The target was a cyclic nucleotide-binding domain-containing protein from Pseudomonadota.

Target sequence: MLVAGAPGAPAGNPRFSHFVQTVSVSTPLTLFLTQLLGPPPTAVQTWWTSAQCLQRQRGQPLIRAGEHWRHLWWVERGALRLYYLDRDGAESNKNFFLDGALCWPMTPTLRQQPVMFHVEPLEDSVVWTLPFPADADAPLPSAGWAPWAALEHRALCALLDGKMQREQEFLQLSARQRYARLLEQHPAWAERIALKHLASYLGVTDVSLSRLRSEMGLIKG

Starting minibinder: MTVLEQLQEVANMDLSKEEQKAEVGRIMKQFLPDFDEKDVKIADEPDETIYYFLYKGEMVYVYIQK

Backbone model:
Amino acid sequence: MLVAGAPGAPAGNPRFSHFVQTVSVSTPLTLFLTQLLGPPPTAVQTWWTSAQCLQRQRGQPLIRAGEHWRHLWWVERGALRLYYLDRDGAESNKNFFLDGALCWPMTPTLRQQPVMFHVEPLEDSVVWTLPFPADADAPLPSAGWAPWAALEHRALCALLDGKMQREQEFLQLSARQRYARLLEQHPAWAERIALKHLASYLGVTDVSLSRLRSEMGLIKG
Amino acid sequence: MTVLEQLQEVANMDLSKEEQKAEVGRIMKQFLPDFDEKDVKIADEPDETIYYFLYKGEMVYVYIQK
């Protein structure tokens, strides 16, 4: 579909014939990426047009521990959690990705080794995917494209900053202080993610977090 | 002359970006009568010029080789 919904384009018109054969038309993901990065050059175009839409029900995993992560994901609508599962079956929430989140295997280890975490939706979700090859001998089609390189750099820095902040929070802040910071920095998580999953992310029980919420409302009033 | 041939000529002219947008807009309106001529954007890459615009909710890309 080269120009969807174009009015008055008669079949067989030589002008439209040439135009139709040379245009590319966006998907929701490629429209989002174009707004973020500008239009893909030809070397990137085939990669972006390979985007696929994935509809996932709550709890239907995108990836399991031990699998290789071979896709970029964009959450058009929904919420994903990333979590570790230990040998005893205990879960520890690593991160959440809500509407508009863009995520991919950002490091060589993530591209080359099986992941150590599971990814699943917390609610019915619409996720777009692009293939993300691990092979150093088959680099991304976007290799050398400056807007993409800048995005990768910004995303990696943001991820590192977030992990450093979370580390400091666990080492130095009380559970109350960590929860207060989560409310300030992630109001969408507080609104949309079940208390048990937030408690897991904060390293406390859901009972403890429920009590903290009650005390904070009584204190601040 | 085809739409692509006309766009190729525009890409080969020594025009400012504003002048290119105006010419591409004029050409596209001949094809798409409801086209808004002010919607045209340009990206200049080493090996190609990309004219792109939002049309009926979709981003359309036209690739012109240098």
């Amino acid at each position: 579909m080269l120009v969807a919904g174009a009015p008055g384009a008669p079949a067989g018109n030589p002008r439209f014939s040439h135009f139709v054969q040379t245009v590319s038309v966006s998907t929701p993901l490629t429209l989002f990426l174009t707004q973020l990065l500008g239009p893909p050059p030809t070397a990137v175009q085939t990669w972006w047009t390979s985007a696929q839409c994935l509809q996932r029900q709550r709890g239907q995993p995108l990836i399991r521990a031990g699998e290789h992560w071979r896709h970029l994901w964009w959450v058009e609508r929904g919420a994903l959690r990333l979590y570790y599962l230990d040998r005893d079956g205990a879960e520890s929430n690593k991160n959440f990705f809500l509407d508009g989140a863009l995520c991919w295997p950002m490091t060589p280890t993530l591209r080359q080794q099986p992941v150590m975490f599971h990814v699943e939706p917390l609610e019915d979700s619409v996720v777009w995917t692009l293939p993300f090859p691990a092979d150093a001998d088959a680099p991304l089609p976007s290799a050398g494209w400056a807007p993409w390189a800048a995005l990768e750099h910004r995303a990696l820095c943001a991820l590192l900053d977030g992990k450093m902040q979370r580390e400091q929070e666990f080492l130095q802040l009380s559970a109350r202080q960590r929860y207060a910071r989560l409310l300030e920095q992630h109001p969408a998580w507080a609104e949309r993610i079940a208390l048990k999953h937030l408690a897991s992310y904060l390293g406390v029980t859901d009972v403890s977090l429920s009590r903290l919420r009650s005390e904070m409302g009584l204190i601040k009033g | 002359m085809t739409v692509l041939e006309q766009l190729q000529e525009v890409a080969n002219m020594d025009l400012s970006k504003e002048e290119q947008k105006a010419e591409v807009g004029r050409i596209m309106k001949q094809f798409l009568p409801d086209f808004d001529e002010k919607d045209v954007k340009i990206a200049d890459e080493p090996d190609e010029t990309i004219y792109y615009f939002l049309y009926k909710g979709e981003m359309v890309y036209v690739y012109i080789q240098k």

All structures and binding effects described here were inferred by computation rather than observed.

## Step 1: K21R/E58R

Binder K21, in helix 2, had no stable target contact, while E58, in strand 3, grazed target V25 and S26. The K21R/E58R variant was predicted to bind more avidly than the starting design and became the current lead. R58 rested against target V25, and binder L32 gained target F16. Arginine's longer aliphatic stem may suit valine, although neither edit was tested alone.

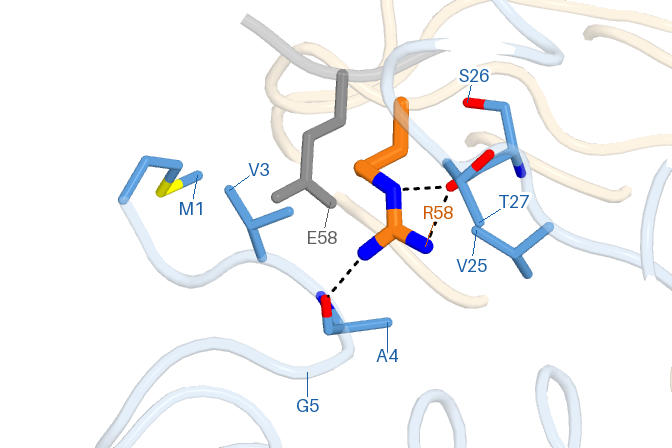
E58R with target residues including V25, S26 and T27, showing the old side chain in gray, the new in orange and the target in blue. Here and below, any dashes link polar atoms that lie close in one sampled model; some don't hold up in repeat predictions, and the text doesn't count them.

## Step 2: L54F/Q65T

Binder L54, in strand 2, brushed target L31, and binder Q65, in strand 3, brushed target T42. With L54F/Q65T applied, predicted binding stayed roughly flat, and the current lead was retained. F54 packed against target L31, while T65 made no lasting contact, so a small gain and loss may have cancelled.

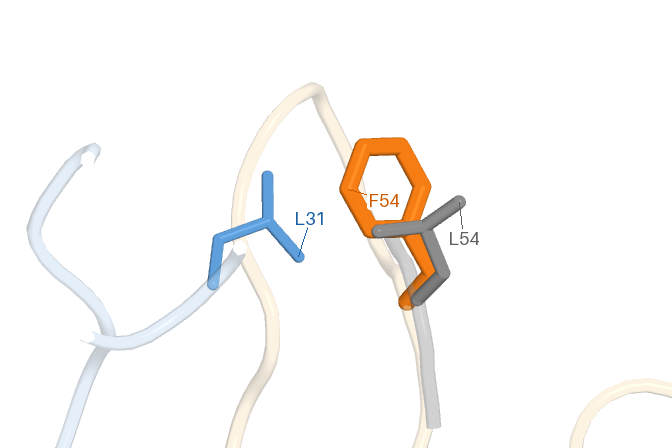
L54F beside target L31.

## Step 3: Y61F

Binder Y61, in strand 3, paired backbones with target S24, hydrogen-bonded to T34, and contacted S24–S26, T34, P39 and P40. Carrying Y61F, the binder was modelled as weaker than the current lead, and the edit was dropped. The binder shifted, losing the hydrogen bond to target T34 and backbone pairing with S24 and S26. The hydroxyl probably helped position the strand.

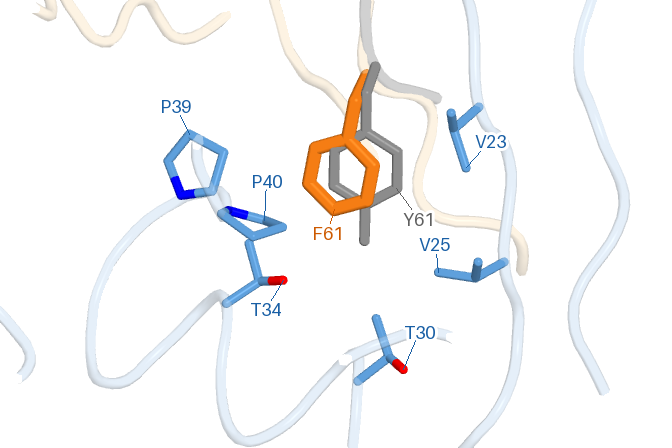
Y61F near target T34, P39 and P40, with the old binder superposed on the new pose.

## Step 4: F31M/A43L/R58E

Binder F31 (helix 2), A43 (strand 1) and R58 touched target R15, P39 and V25, respectively. For F31M/A43L/R58E, computed binding was lower, and the edits were discarded. L43 and E58 kept their partners, but M31 disengaged, and the repositioned binder lost contacts with target F16 and F19. That loss may have outweighed new backbone pairing with target T22.

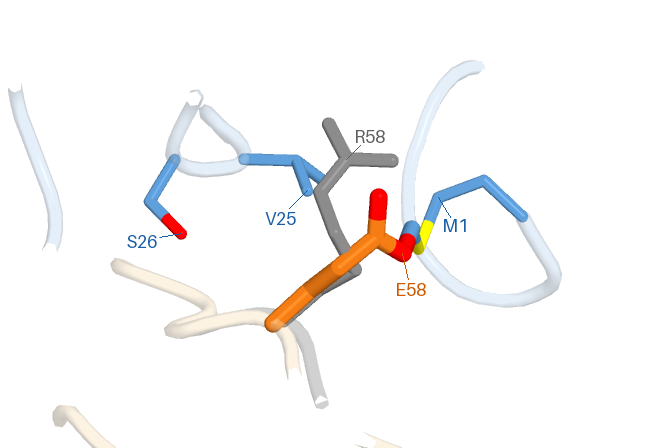
R58E near target V25 and S26, with the old binder superposed on the new pose.

## Step 5: L54T/R58F

Binder L54 lay just within reach of target L31, and binder R58 leaned on target V25. The L54T/R58F variant was expected to bind far less avidly than the current lead and was set aside. No reliable bound arrangement emerged, so contacts could not explain the decline.

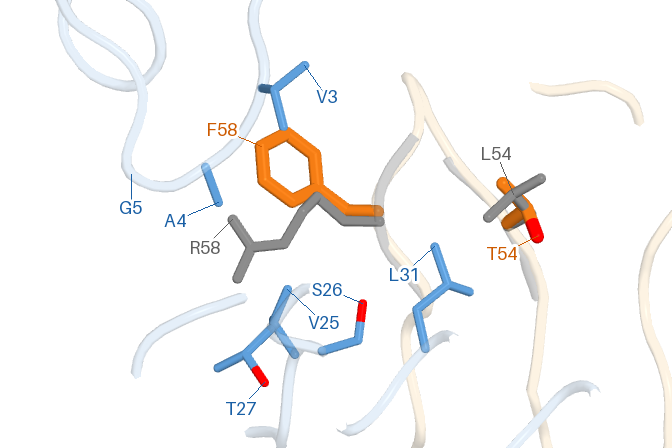
L54T/R58F overlaid on the earlier pose, near target V25, S26 and L31.

## Step 6: M28V/E48R

Binder M28, in helix 2, contacted target F19, while binder E48, in strand 2, hydrogen-bonded to the backbone and side chain of target T42. When M28V/E48R was applied, predicted binding fell sharply, and neither edit was kept. The variant could not be placed with confidence. Arginine cannot replace glutamate as a hydrogen-bond acceptor, though the shorter V28 may also have mattered.

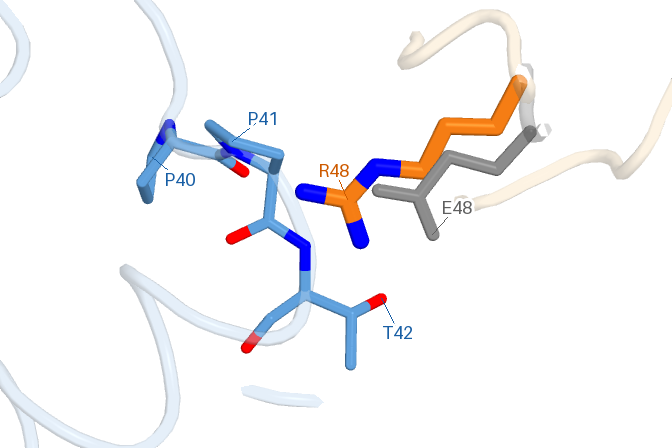
E48R overlaid on the earlier pose, near target P40, P41 and T42.

## Step 7: P46E

Binder P46 occupied a loop with no persistent target contact. Carrying P46E, the design was predicted to be a stronger binder and became the current lead. E46 likewise had no steady partner, and binder E48 lost its packing against target T42, so the contacts left the gain unexplained. Removing proline may have relaxed the loop.

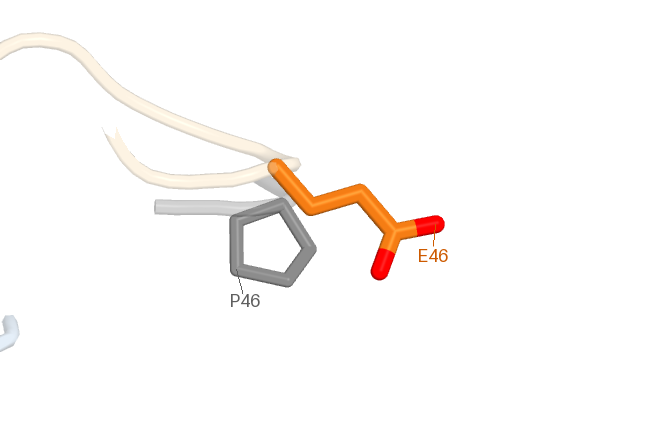
P46E, with no target residue near enough to draw.

## Step 8: V24L/F31Y/M59L

Binder V24, in helix 2, had no stable contact, whereas F31 touched target R15, F16 and F19. Binder M59, in strand 3, paired backbones with target S26 and contacted L31 and T34. For V24L/F31Y/M59L, modelled binding was much lower, and the current lead stood. Y31 disengaged, and binder L59 and Y61 paired with target V25 and V23 instead of S26 and S24. This slip in strand register was plausibly costly, but could not be assigned to one edit.

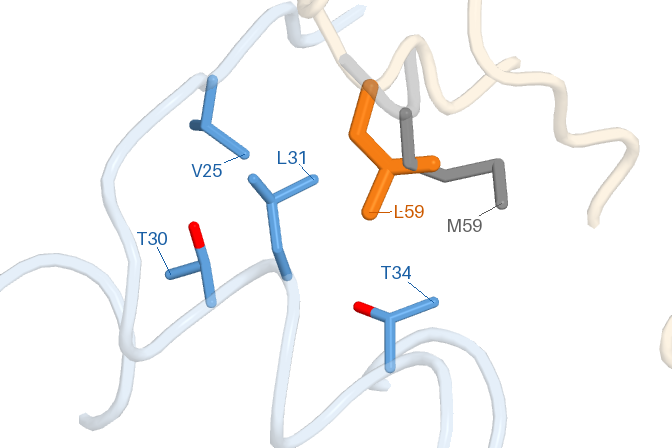
M59L near target V25, L31 and T34, with the old binder superposed on the new pose.

## Step 9: E48S

Binder E48 hydrogen-bonded to both the backbone and side chain of target T42. The E48S variant was predicted to bind less avidly than the current lead and was dropped. S48 kept only the side-chain bond, and binder Y63 lost target P41. Serine was probably too short to make both bonds, and new bonds from binder E45 to target T42 apparently did not compensate.

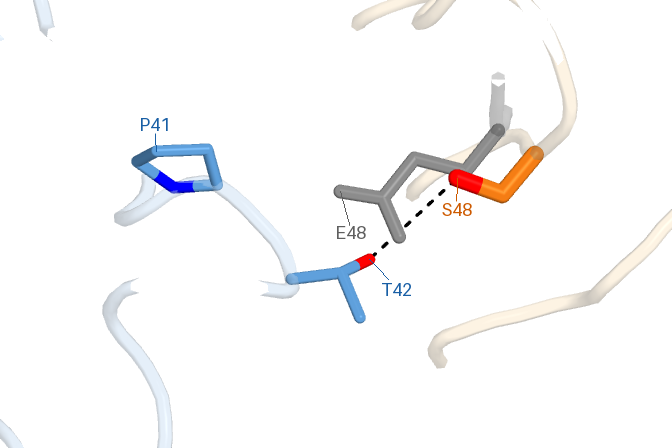
E48S beside target P41 and T42.

## Step 10: Y55F

Binder Y55, in strand 2, lay against target F16. With Y55F applied, computed binding went down steeply, and the edit was rejected. F55 lost that contact, and the binder shifted, gaining a hydrogen bond to target Q45 but losing backbone pairing with S24 and S26. The hydroxyl had no identified target partner, so it may have supported the binder's own structure.

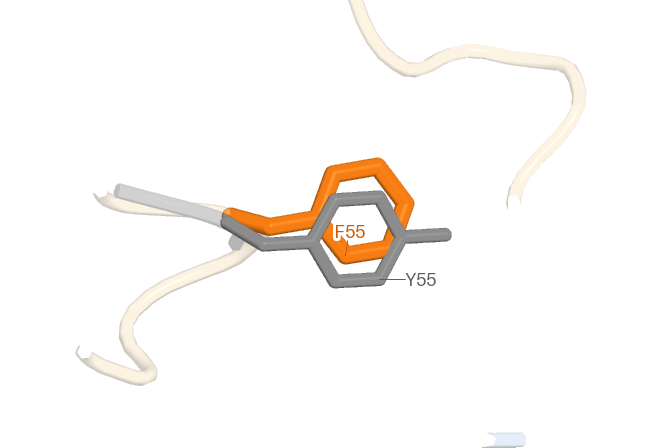
Y55F, with the old binder superposed on the new pose and no target residue near enough to draw.

## Step 11: K56L/Y63F

Binder K56, in a loop, had no lasting contact. Binder Y63, in strand 3, hydrogen-bonded to the backbone of target P40 and touched P41, T42 and Q45. Carrying K56L/Y63F, the binder was predicted to be far weaker than the current lead, which was retained. No dependable complex was obtained. Loss of the hydroxyl bond was a plausible cause, although K56L could have contributed.

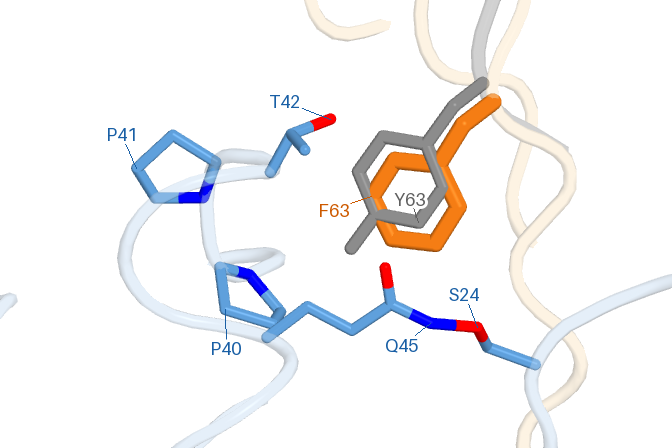
Y63F overlaid on the earlier pose, near target P40–T42 and Q45.

## Step 12: L32N/Y63M

Binder loop residue L32 contacted target F16, while binder Y63 engaged target P40–T42 and Q45. For L32N/Y63M, expected binding was far lower, and both edits were discarded. The binder's placement was uncertain. Methionine lacks tyrosine's ring and hydroxyl, and polar asparagine is a poor partner for phenylalanine, so either edit might have been responsible.

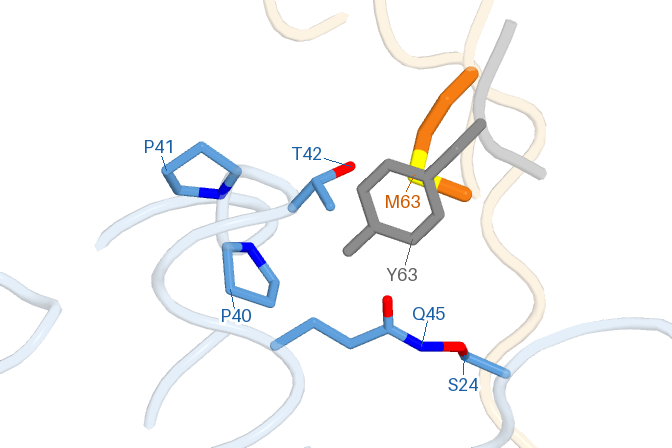
Y63M overlaid on the earlier pose, near target P40–T42 and Q45.

## Step 13: Y63A

Y63A alone truncated the binder side chain that reached target P40–T42 and Q45. The variant was predicted to bind far less avidly than the current lead and was not kept. Again, no trustworthy pose emerged. This isolated the importance of Y63, probably reflecting both its ring packing and its hydrogen bond.

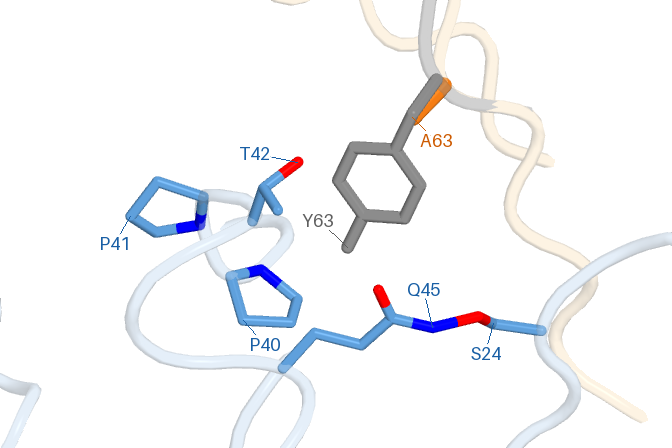
Y63A overlaid on the earlier pose, near target P40–T42 and Q45.

## Step 14: L7V/F31Y/K56M

Binder L7, in helix 1, touched target F19, binder F31 touched target R15, F16 and F19, and binder K56 had no steady partner. When L7V/F31Y/K56M was applied, modelled binding went down, leaving the current lead unchanged. V7 disengaged, Y31 lost target F16, and M56 only skimmed target A6 and P7. Poorer hydrophobic packing was a possible cause, even though binder L32 gained target F19.

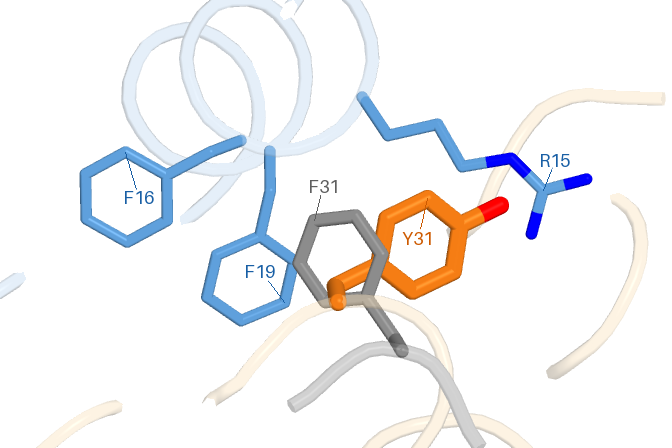
F31Y beside target R15, F16 and F19.

## Step 15: Q20L/V24I/K41M

Binder Q20 and V24, in helix 2, and K41, in strand 1, all lacked stable target contacts. Carrying Q20L/V24I/K41M, the design was computed to be a stronger binder and became the current lead. The new residues also lacked such contacts, but the pose changed, bringing binder L4 onto target V25 and binder L7 and Q8 onto target V23. The benefit was presumably indirect, and no single edit could be credited.

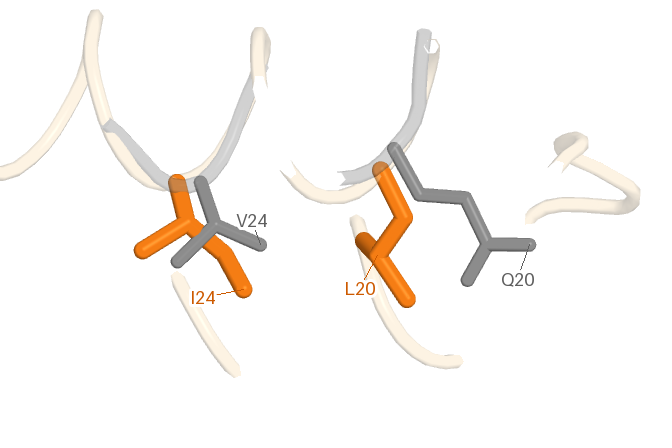
Q20L/V24I, with the old binder superposed on the new pose and no target residue near enough to draw.

## Step 16: Y61F

Binder Y61 now hydrogen-bonded to target T34 and the backbone of T30, besides pairing with S24 and contacting S26, T34, P39 and P40. For Y61F, predicted binding was again lower, and tyrosine was retained. F61 preserved the pairing and packing but lost the bonds to target T30 and T34, implicating the hydroxyl more directly than step 3 had.

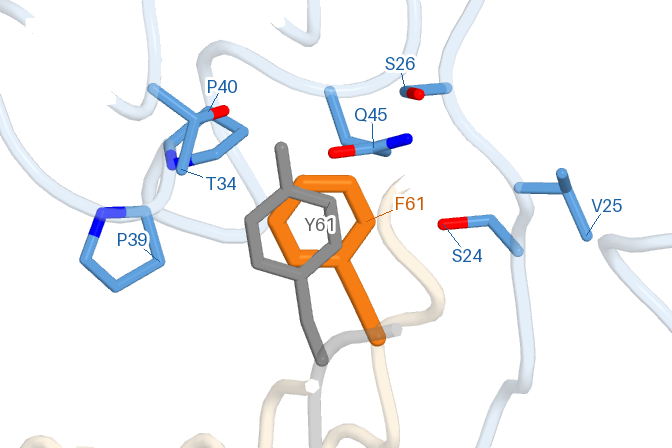
Y61F among target S24, S26, T34, P39 and P40.

## Step 17: L54Y

Binder L54 still made only glancing contact with target L31. The L54Y variant was expected to bind about as well as the current lead and was not adopted. Y54 packed against target L31 and hydrogen-bonded to Q35. As with F54 in step 2, extra contact here seemed to add little.

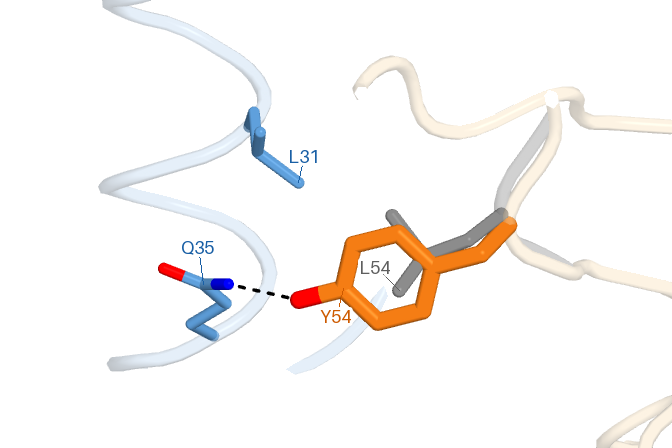
L54Y beside target L31 and Q35.

## The final design and the target's preferences

The best design arose in step 15. It carried Q20L/K21R/V24I/K41M/P46E/E58R and was predicted to bind far better than the starting design, through a confidently modelled interface.

Final sequence: MTVLEQLQEVANMDLSKEELRAEIGRIMKQFLPDFDEKDVMIADEEDETIYYFLYKGRMVYVYIQK

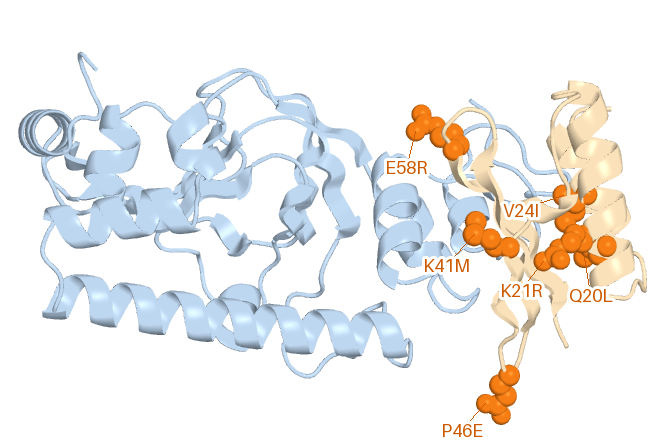
The final complex, with the target pale blue, the binder pale orange and side chains that differ from the start as orange spheres.

The predictions favored a binder whose strand 3 paired in register with the target, joining binder M59, Y61 and Y63 to target S26, S24 and T22. They favored tyrosine at binder positions 61 and 63, where rings met target prolines and hydroxyls reached target T30, T34 and P40. Binder position 48 preferred glutamate for bonding to target T42, and position 55 preferred tyrosine for less evident reasons. Nonpolar packing surrounded these anchors, with binder A43, I50 and Y52 against target P39, binder L7 and V62 against target V23, and binder L4 and R58 against target V25.

The predictions disfavored removing the hydroxyls of binder Y55, Y61 or Y63, shortening E48, and edit combinations that replaced F31 or slipped the strand register. Aromatic residues at binder position 54 brought no clear benefit. Predicted gains came mostly with edits outside the direct interface that left its anchors intact.